# A minibinder against PilZ, swap by swap

Our target was the pilus assembly protein PilZ, from Xanthomonadales.

Here is its sequence: MEHRRSKRRSVENAIPVINTMTGQVLGQVGNLSVDGLMLIANKPVKSNALYQLSFHIEDSRGLPVAIEMGCHEQWSEVAQTGQFWAGFRIIDIAARDLDLLAAWVDNEG

And here is the starting binder: NEELELRFKIFQEKMKKFKRRVAQRRPSSERFKRIVRILERQFERFVEMREKGEDDDEEVETLLEAMFKMLEEAMKELEKAEQ

Predicted starting complex, target first:
């Protein structure tokens, strides 16, 4: 397991994040790295909970690809806007999806 | 430690039942199979943490709590899907 802090990429356009266990939108991507996700939500995110999440990013050709991951909520806070921010650690991701995520993060938007 | 071991046994019993129901489900569901895989990987991590003895009890308890939460929600979703 790497001990270095991973590079993070922020998003310019809203990327909705689906809780695939329930089928409902949990929030939207704030930023991503190869080992983490920061979520922005309009409802509180359950503390210390495991989630199965899915969202779309663009591959190297600009085409949408679905990323699926298991995540563990690490922290949350209420922003002054009234939105809820939550940090997740990625605990399960297929190799193909991880490669796509890593390429996306490195391709700074 | 005794409370942690009791909770661990309870998790194992519930997980065994959940896995059996998912395996017997027709039609099969990739959603529930992925949940099983995530929980199994975290269970393996939990066992590794306990065997190494490097992690404190708080970290181990935090992971087990998170595993219980997911299993409980997953069982509720499975009940909905069967009705």
């Amino acid at each position: 397991m790497e001990h270095r802090r991973s590079k993070r990429r922020s998003v310019e356009n809203a990327i909705p994040v689906i809780n695939t266990m329930t089928g409902q939108v949990l929030g939207q991507v704030g930023n991503l790295s190869v080992d983490g996700l920061m979520l922005i939500a309009n409802k509180p995110v359950k503390s210390n909970a495991l989630y199965q999440l899915s969202f779309h990013i663009e591959d190297s050709r600009g085409l949408p690809v679905a990323i699926e991951m298991g995540c563990h909520e690490q922290w949350s806070e209420v922003a002054q806007t009234g939105q809820f921010w939550a940090g997740f650690r990625i605990i399960d991701i297929a190799a193909r999806d991880l490669d796509l995520l890593a390429a996306w993060v490195d391709n700074e938007g | 430690n005794e409370e942690l071991e009791l909770r661990f046994k309870i998790f194992q019993e519930k997980m065994k039942k959940f896995k059996r129901r998912v395996a017997q489900r027709r039609p099969s569901s990739e959603r529930f199979k992925r949940i099983v895989r995530i929980l199994e990987r975290q269970f393996e991590r939990f066992v590794e943490m306990r065997e190494k003895g490097e992690d404190d009890d708080e970290e181990v308890e935090t992971l087990l709590e998170a595993m219980f939460k997911m299993l409980e929600e997953a069982m509720k979703e499975l009940e909905k899907a069967e009705q």

Every structure and binding effect you will meet was computed, and it would take experiments to confirm them.

## Binder positions 42 and 70

Let's begin on the binder's second helix, with Gln42 to Trp. This change seemed to hurt predicted binding badly. The glutamine had rested against the target's Ile91, and with tryptophan there, the binder could not be placed reliably. Perhaps the big ring did not fit the existing arrangement, but we had no contacts to check that against.

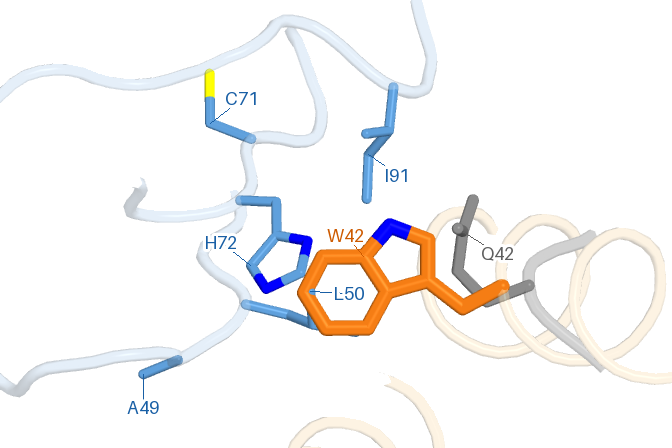
Gln42 to Trp, laid onto the earlier pose near target Leu50, His72 and Ile91, with the old side chain gray, the new one orange and target residues blue. Dashes in these pictures mark polar contacts in a single prediction; a bond that most other predictions lack is treated as absent in the text.

Next came Gln42 to Trp together with Met70 to Phe, and this variant's predicted binding was stronger than the starting design's. The binder shifted on the target. Trp42 lay against target Leu50, Tyr51, Gln52, Gly70 and Asp92, hydrogen bonding to Gln52 and Asp92. On the third helix, Phe70 kept the methionine's contacts with target Met21 and Leu50 but gave up Tyr51.

Notice that the same tryptophan fared very differently with a partner. The phenylalanine may have allowed a pose that accommodated it, although Phe70 was never tried alone. Both swaps entered the working design, the one on which further variants were built.

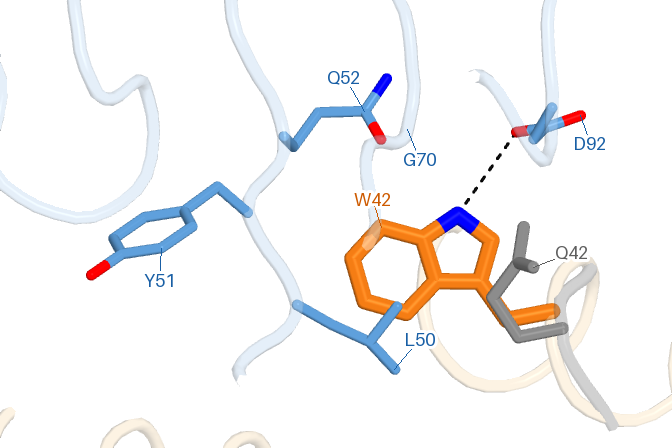
Gln42 to Trp among target Leu50, Tyr51, Gln52 and Asp92, with the old binder laid onto the new pose.

What about Leu63 to Asn with Phe70 to Leu? Basically, the pair pushed predicted binding far downward. Binder Leu63 had been touching target Leu50 and His72, while Phe70 covered target Met21 and Leu50, and the variant found no dependable pose. A polar amide and a smaller side chain plausibly left that greasy patch poorly covered, but we could not divide the blame.

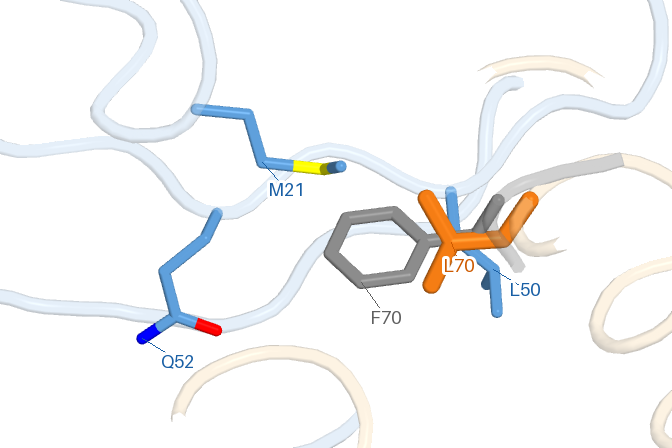
Phe70 to Leu beside target Met21, Leu50 and Gln52.

## The target's acidic residues and the Leu50 patch

The Arg34 to Trp change seemed to hurt a great deal in the predictions. The arginine had made a salt bridge with target Glu68 and a hydrogen bond to target Thr20. Tryptophan merely leaned on Glu68. A neutral ring was probably a poor substitute for a positive charge beside that carboxylate.

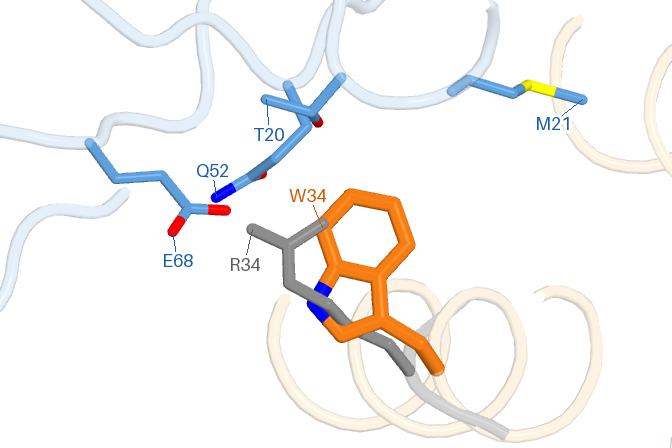
Arg34 to Trp near target Thr20, Met21 and Glu68.

Then it was the turn of Ala66 to Thr with Phe70 to Tyr, and modelled binding was much weaker than the working design's. Binder Ala66 had nestled against target Asn48, Ala49 and Leu50, with Phe70 also on that leucine. No trustworthy pose emerged. Each swap added bulk and a hydroxyl, so crowding or the cost of burying a polar group could have been responsible.

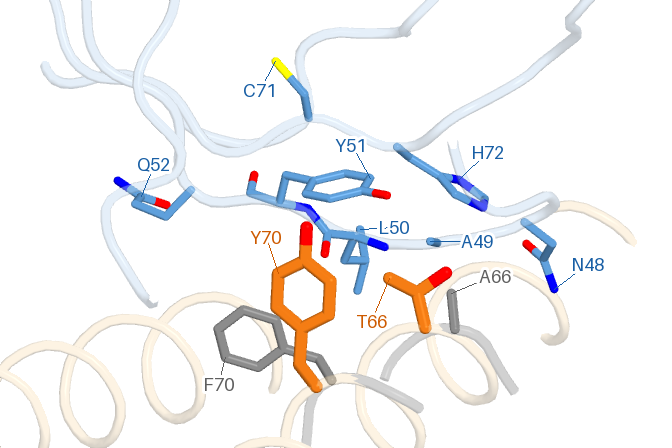
Ala66 to Thr and Phe70 to Tyr, laid onto the earlier pose by target Asn48, Ala49, Leu50 and Tyr51.

Arg41 to Ile with Glu65 to Phe basically drove computed binding steeply downward. Arg41 had formed a salt bridge with target Asp92, which isoleucine only grazed. Glu65 had hardly reached target Asn48, and phenylalanine found no lasting partner. The hydrogen bond from binder Trp42 to target Gln52 also went. The lost charge pair was a reasonable suspect, though this variant did not isolate it.

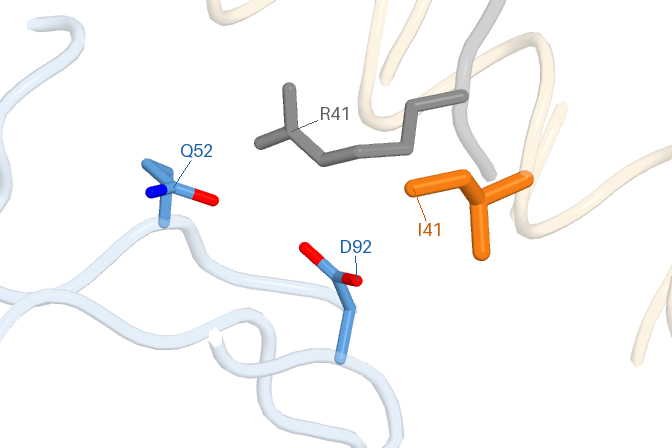
Arg41 to Ile facing target Gln52 and Asp92.

The double change of Arg31 to Val and Arg45 to Ile seemed to hurt predicted binding. Valine could not reproduce Arg31's hydrogen bond to the backbone of target Met21. Ile45 did settle against target Asp92, which Arg45 had only brushed, but a hydrocarbon offers a carboxylate little. Binder Trp42 and Lys69 lost hydrogen bonds too, so the cost may have been spread around.

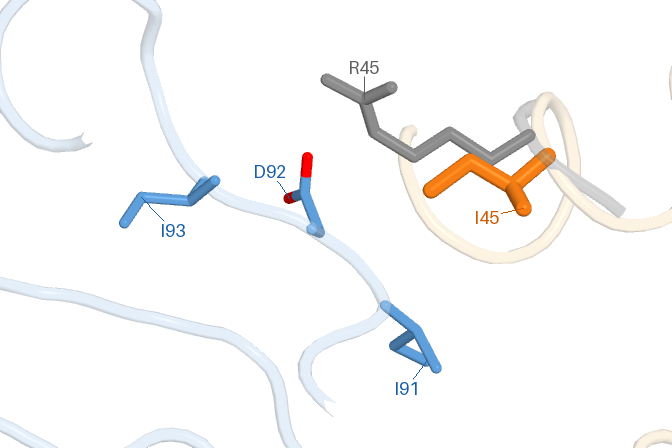
Arg45 to Ile alongside target Ile91, Asp92 and Ile93.

For the Phe70 to Lys variant, predicted binding was far weaker than that of the working design. The ring had lain on target Met21 and Leu50, and with lysine the binder had no convincing placement. This swap stood alone, so position 70 mattered, most likely because a charge is expensive to bury against nonpolar side chains.

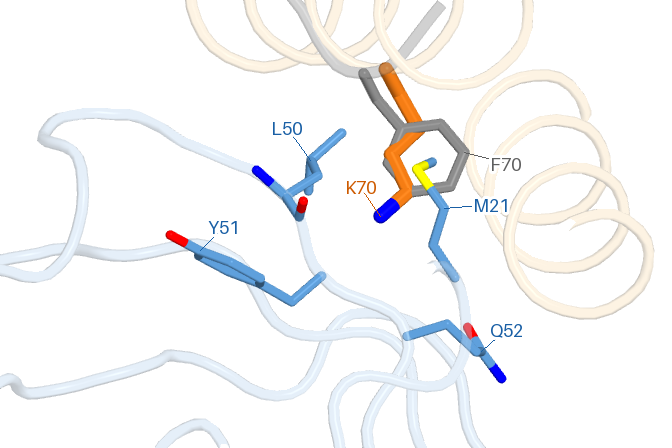
Phe70 to Lys, laid onto the earlier pose near target Met21 and Leu50.

Now take Arg41 to Glu. Basically, it sent expected binding a long way down. Where the binder had offered target Asp92 a salt bridge, it now put one negative charge beside another. The natural reading was that attraction had turned into repulsion.

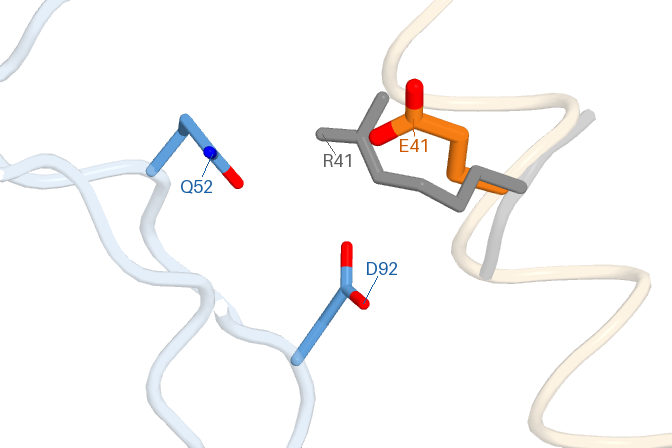
Arg41 to Glu opposite target Gln52 and Asp92.

Changing Glu65 to Lys and Ala66 to Val seemed to do severe harm to modelled binding. The variant's pose was too uncertain to read. Beforehand, Glu65 had only skimmed target Asn48, whereas Ala66 had sat snugly against the target. Both variants that enlarged position 66 had now fared badly, which suggested a tight space, although each carried a second swap.

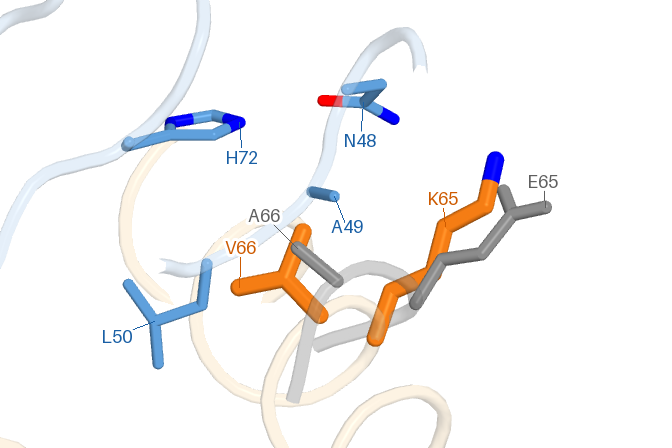
Glu65 to Lys and Ala66 to Val by target Asn48, Ala49 and Leu50.

It was the Arg41 to Val variant that came next, and its computed binding was much weaker than the working design's. Valine scarcely reached target Asp92, the salt bridge was gone, and binder Leu63 lost touch with target His72. Compare this with the glutamate. Valine brought no repelling charge, so simply losing the long, positive side chain appeared to be enough.

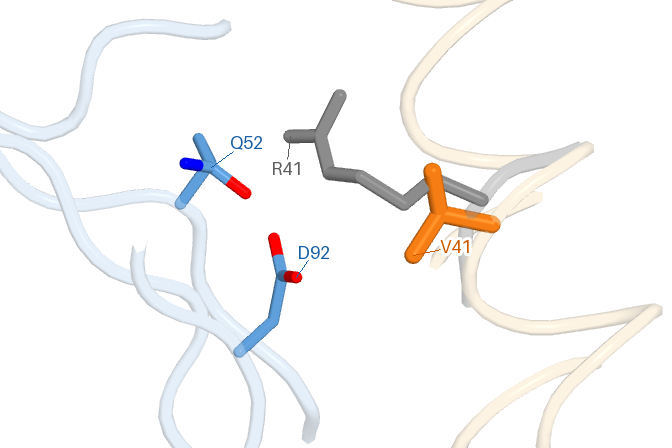
Arg41 to Val near target Gln52 and Asp92.

Basically, Arg34 to Pro plus Leu63 to Gln pushed predicted binding sharply downward. Position 34 let go of target Thr20 and Glu68, position 63 let go of target Leu50 and His72, and binder Trp42 came away from target Gln52. Proline may also have disturbed the helix, since it lacks a backbone hydrogen to donate. The working design still carried just Trp42 and Phe70 as changes.

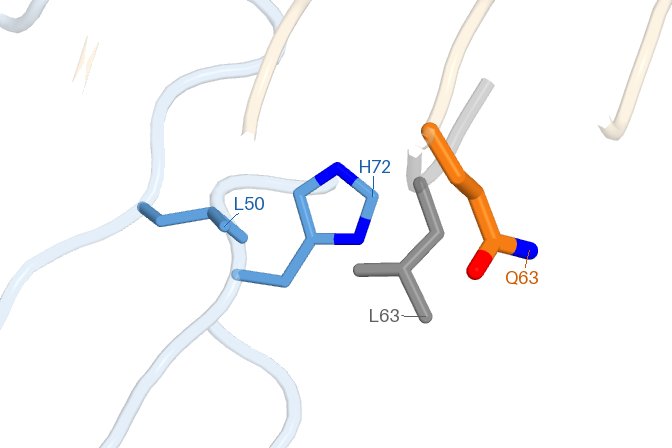
Leu63 to Gln beside target Leu50 and His72.

## Around the target's Arg89 and Asn48

The Arg45 to Tyr change seemed to help predicted binding. The arginine had made only glancing contact with target Ile91 and Asp92, and in the starting pose it had sat near another positive charge, target Arg89. Tyrosine lay against Ile91 and hydrogen bonded to Arg89. A neutral ring with a polar tip apparently suited this mixed surface, even though binder Arg31 lost its hydrogen bond to the target backbone. Tyr45 was carried forward.

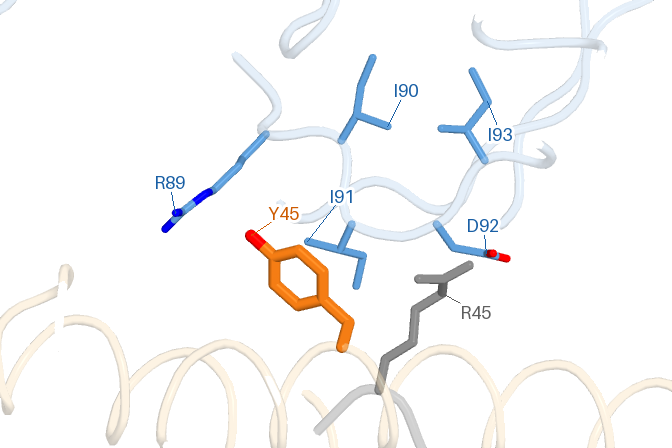
Arg45 to Tyr with target Arg89, Ile91 and Asp92.

The next variant assessed was Thr62 to Ala with Met67 to Leu, and its modelled binding was stronger than that of the working design. Position 62 kept its backbone hydrogen bond to target Asn48, and position 67 stayed against target Leu50, so the contacts did not explain the gain. Alanine generally favors a helix more than threonine does, and leucine is less floppy than methionine, so either might have contributed. Both joined the working design.

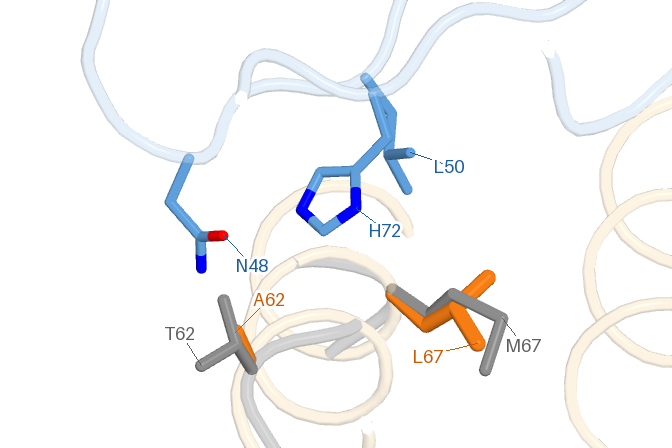
Thr62 to Ala and Met67 to Leu near target Asn48, Leu50 and His72.

## The target's strand surface and its rim

Consider Trp42 to Phe with Asp55 to Asn. Basically, these moved predicted binding almost nowhere. Phenylalanine still covered target Leu50, Tyr51, Gln52 and Ile91, though without the hydrogen bond to Gln52. Target Arg89 lost both its salt bridge to the binder's loop residue Asp55 and its hydrogen bond to binder Tyr45. New contacts, including a salt bridge from binder Glu73 to target Lys46, may have compensated. Neither swap was kept.

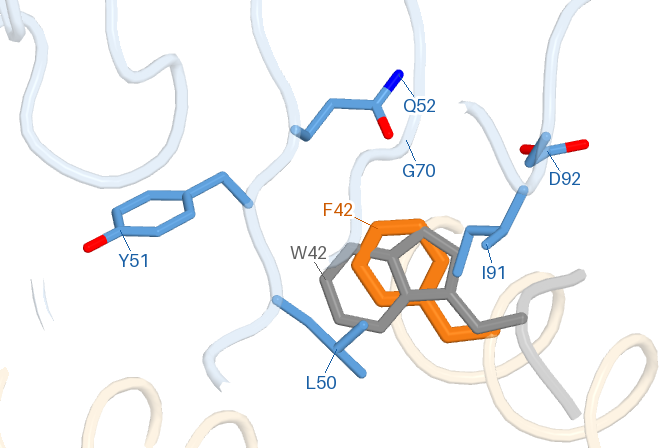
Trp42 to Phe among target Leu50, Tyr51, Gln52 and Ile91.

The Trp42 to Met change seemed to hurt computed binding greatly. Methionine reached target Leu50, Gly70 and Ile91, but left Tyr51, Gln52 and Asp92. Set beside the phenylalanine variant, this suggested that being greasy was not sufficient here, and that a broad, flat ring spanned these strands better.

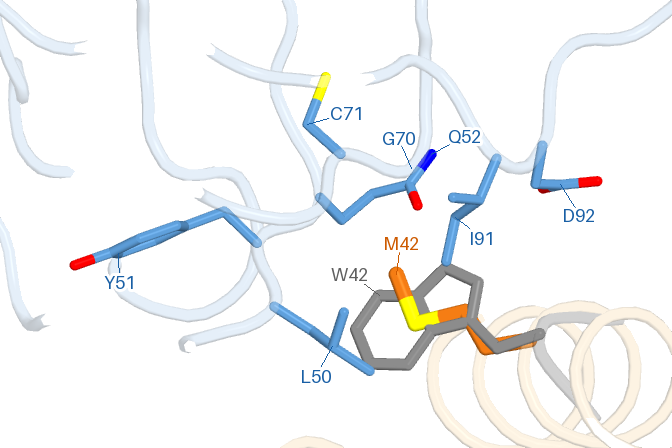
Trp42 to Met with target Leu50, Tyr51, Gln52, Gly70 and Ile91.

When the Ala62 to Lys variant was assessed, its expected binding was on par with the working design's. The backbone hydrogen bond to target Asn48 persisted, and the lysine also leaned on that residue, to no evident benefit. Threonine, alanine and lysine had all made this bond, as you might expect of a main-chain contact. Ala62 stayed.

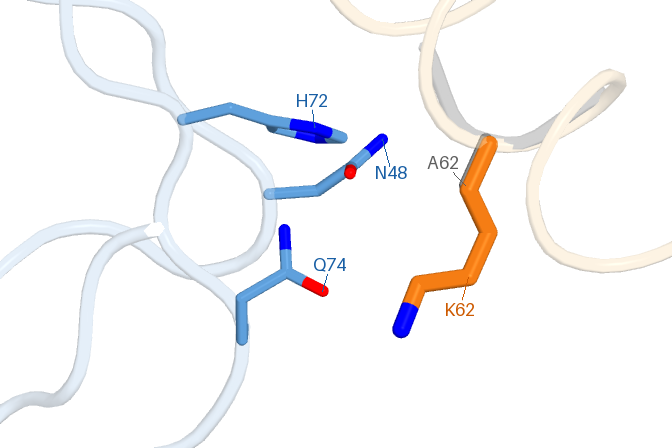
Ala62 to Lys near target Asn48, His72 and Gln74.

And Arg41 to Leu with Glu65 to Gln? Basically, they pulled predicted binding far down. Position 65 remained at the fringe of target Asn48, while leucine gave up the salt bridge and hardly met target Asp92. Extra packing by binder Trp42 and Leu63 did not make up for it. Given the single swaps at position 41, losing the arginine was the likelier cause.

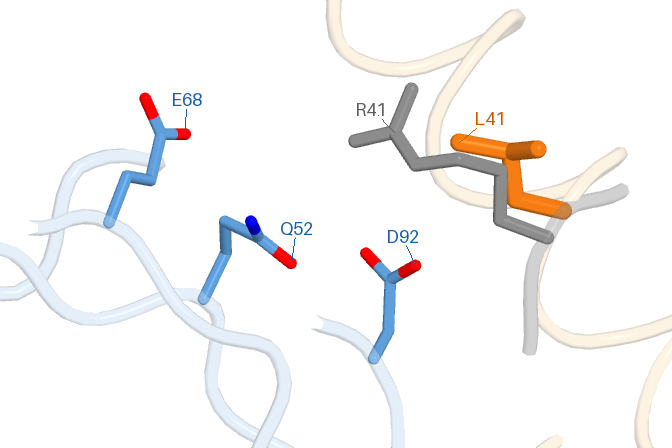
Arg41 to Leu with target Gln52, Glu68 and Asp92.

The Leu63 to Gly change seemed to do next to nothing to modelled binding. Contact with target His72 nearly vanished at this position, and binder Tyr45 lost its hydrogen bond to target Arg89. Meanwhile, binder Phe46 picked up contacts with target Leu50, His72 and Ile91, perhaps standing in for the missing leucine. The working design kept Leu63.

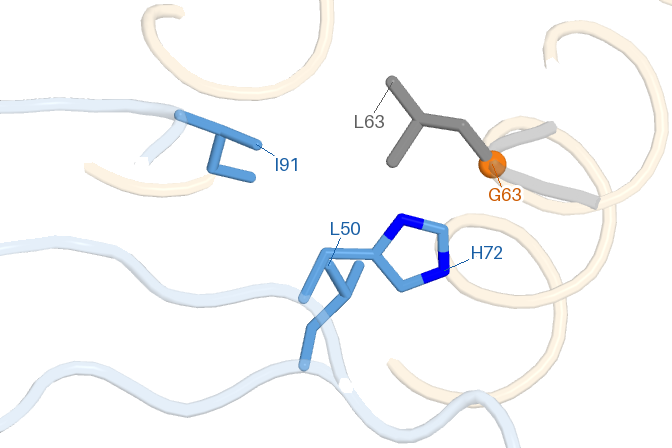
Leu63 to Gly beside target Leu50, His72 and Ile91.

## The whole interface

The best design overall combined Gln42 to Trp, Arg45 to Tyr, Thr62 to Ala, Met67 to Leu and Met70 to Phe. It was predicted to bind far better than the starting design, and its interface was modelled with confidence.

This was its sequence: NEELELRFKIFQEKMKKFKRRVAQRRPSSERFKRIVRILERWFEYFVEMREKGEDDDEEVEALLEALFKFLEEAMKELEKAEQ

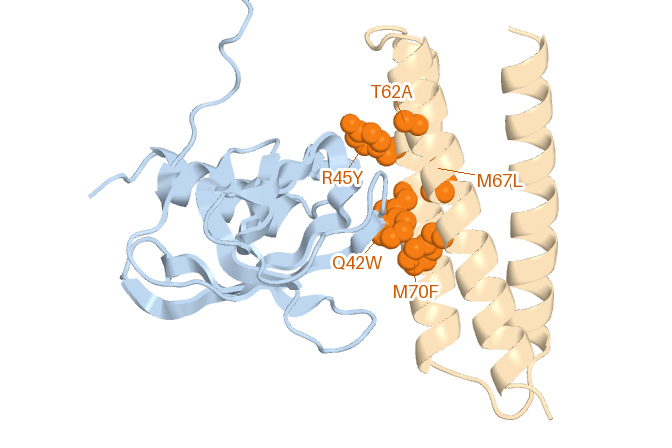
The final complex, with the target pale blue, the binder pale orange and side chains that differ from the start as orange spheres.

So what did PilZ want from a binder? At the center, the predictions favored aromatic rings: Trp42 across the target strands bearing Leu50, Tyr51, Gln52 and Ile91, together with Phe70 on target Met21 and Leu50. Phenylalanine at 42 was tolerated in the one combination tried.

Around that center, they favored binder Arg41 opposite target Asp92, binder Arg34 opposite target Glu68, and a tyrosine at 45 against target Arg89 and Ile91. Along the binder's third helix, they preferred Ala62 and Leu67 as a pair, and probably a small residue at 66. Positions 62 and 63 allowed some freedom, accepting lysine and glycine respectively.

As for what to avoid, the predictions went against trading either of those arginines for a nonpolar residue, placing an acid beside target Asp92, putting a lysine at binder position 70, and replacing the ring at 42 with methionine. They also cautioned against judging a large side chain in isolation, since Trp42 was favored only once Phe70 came with it.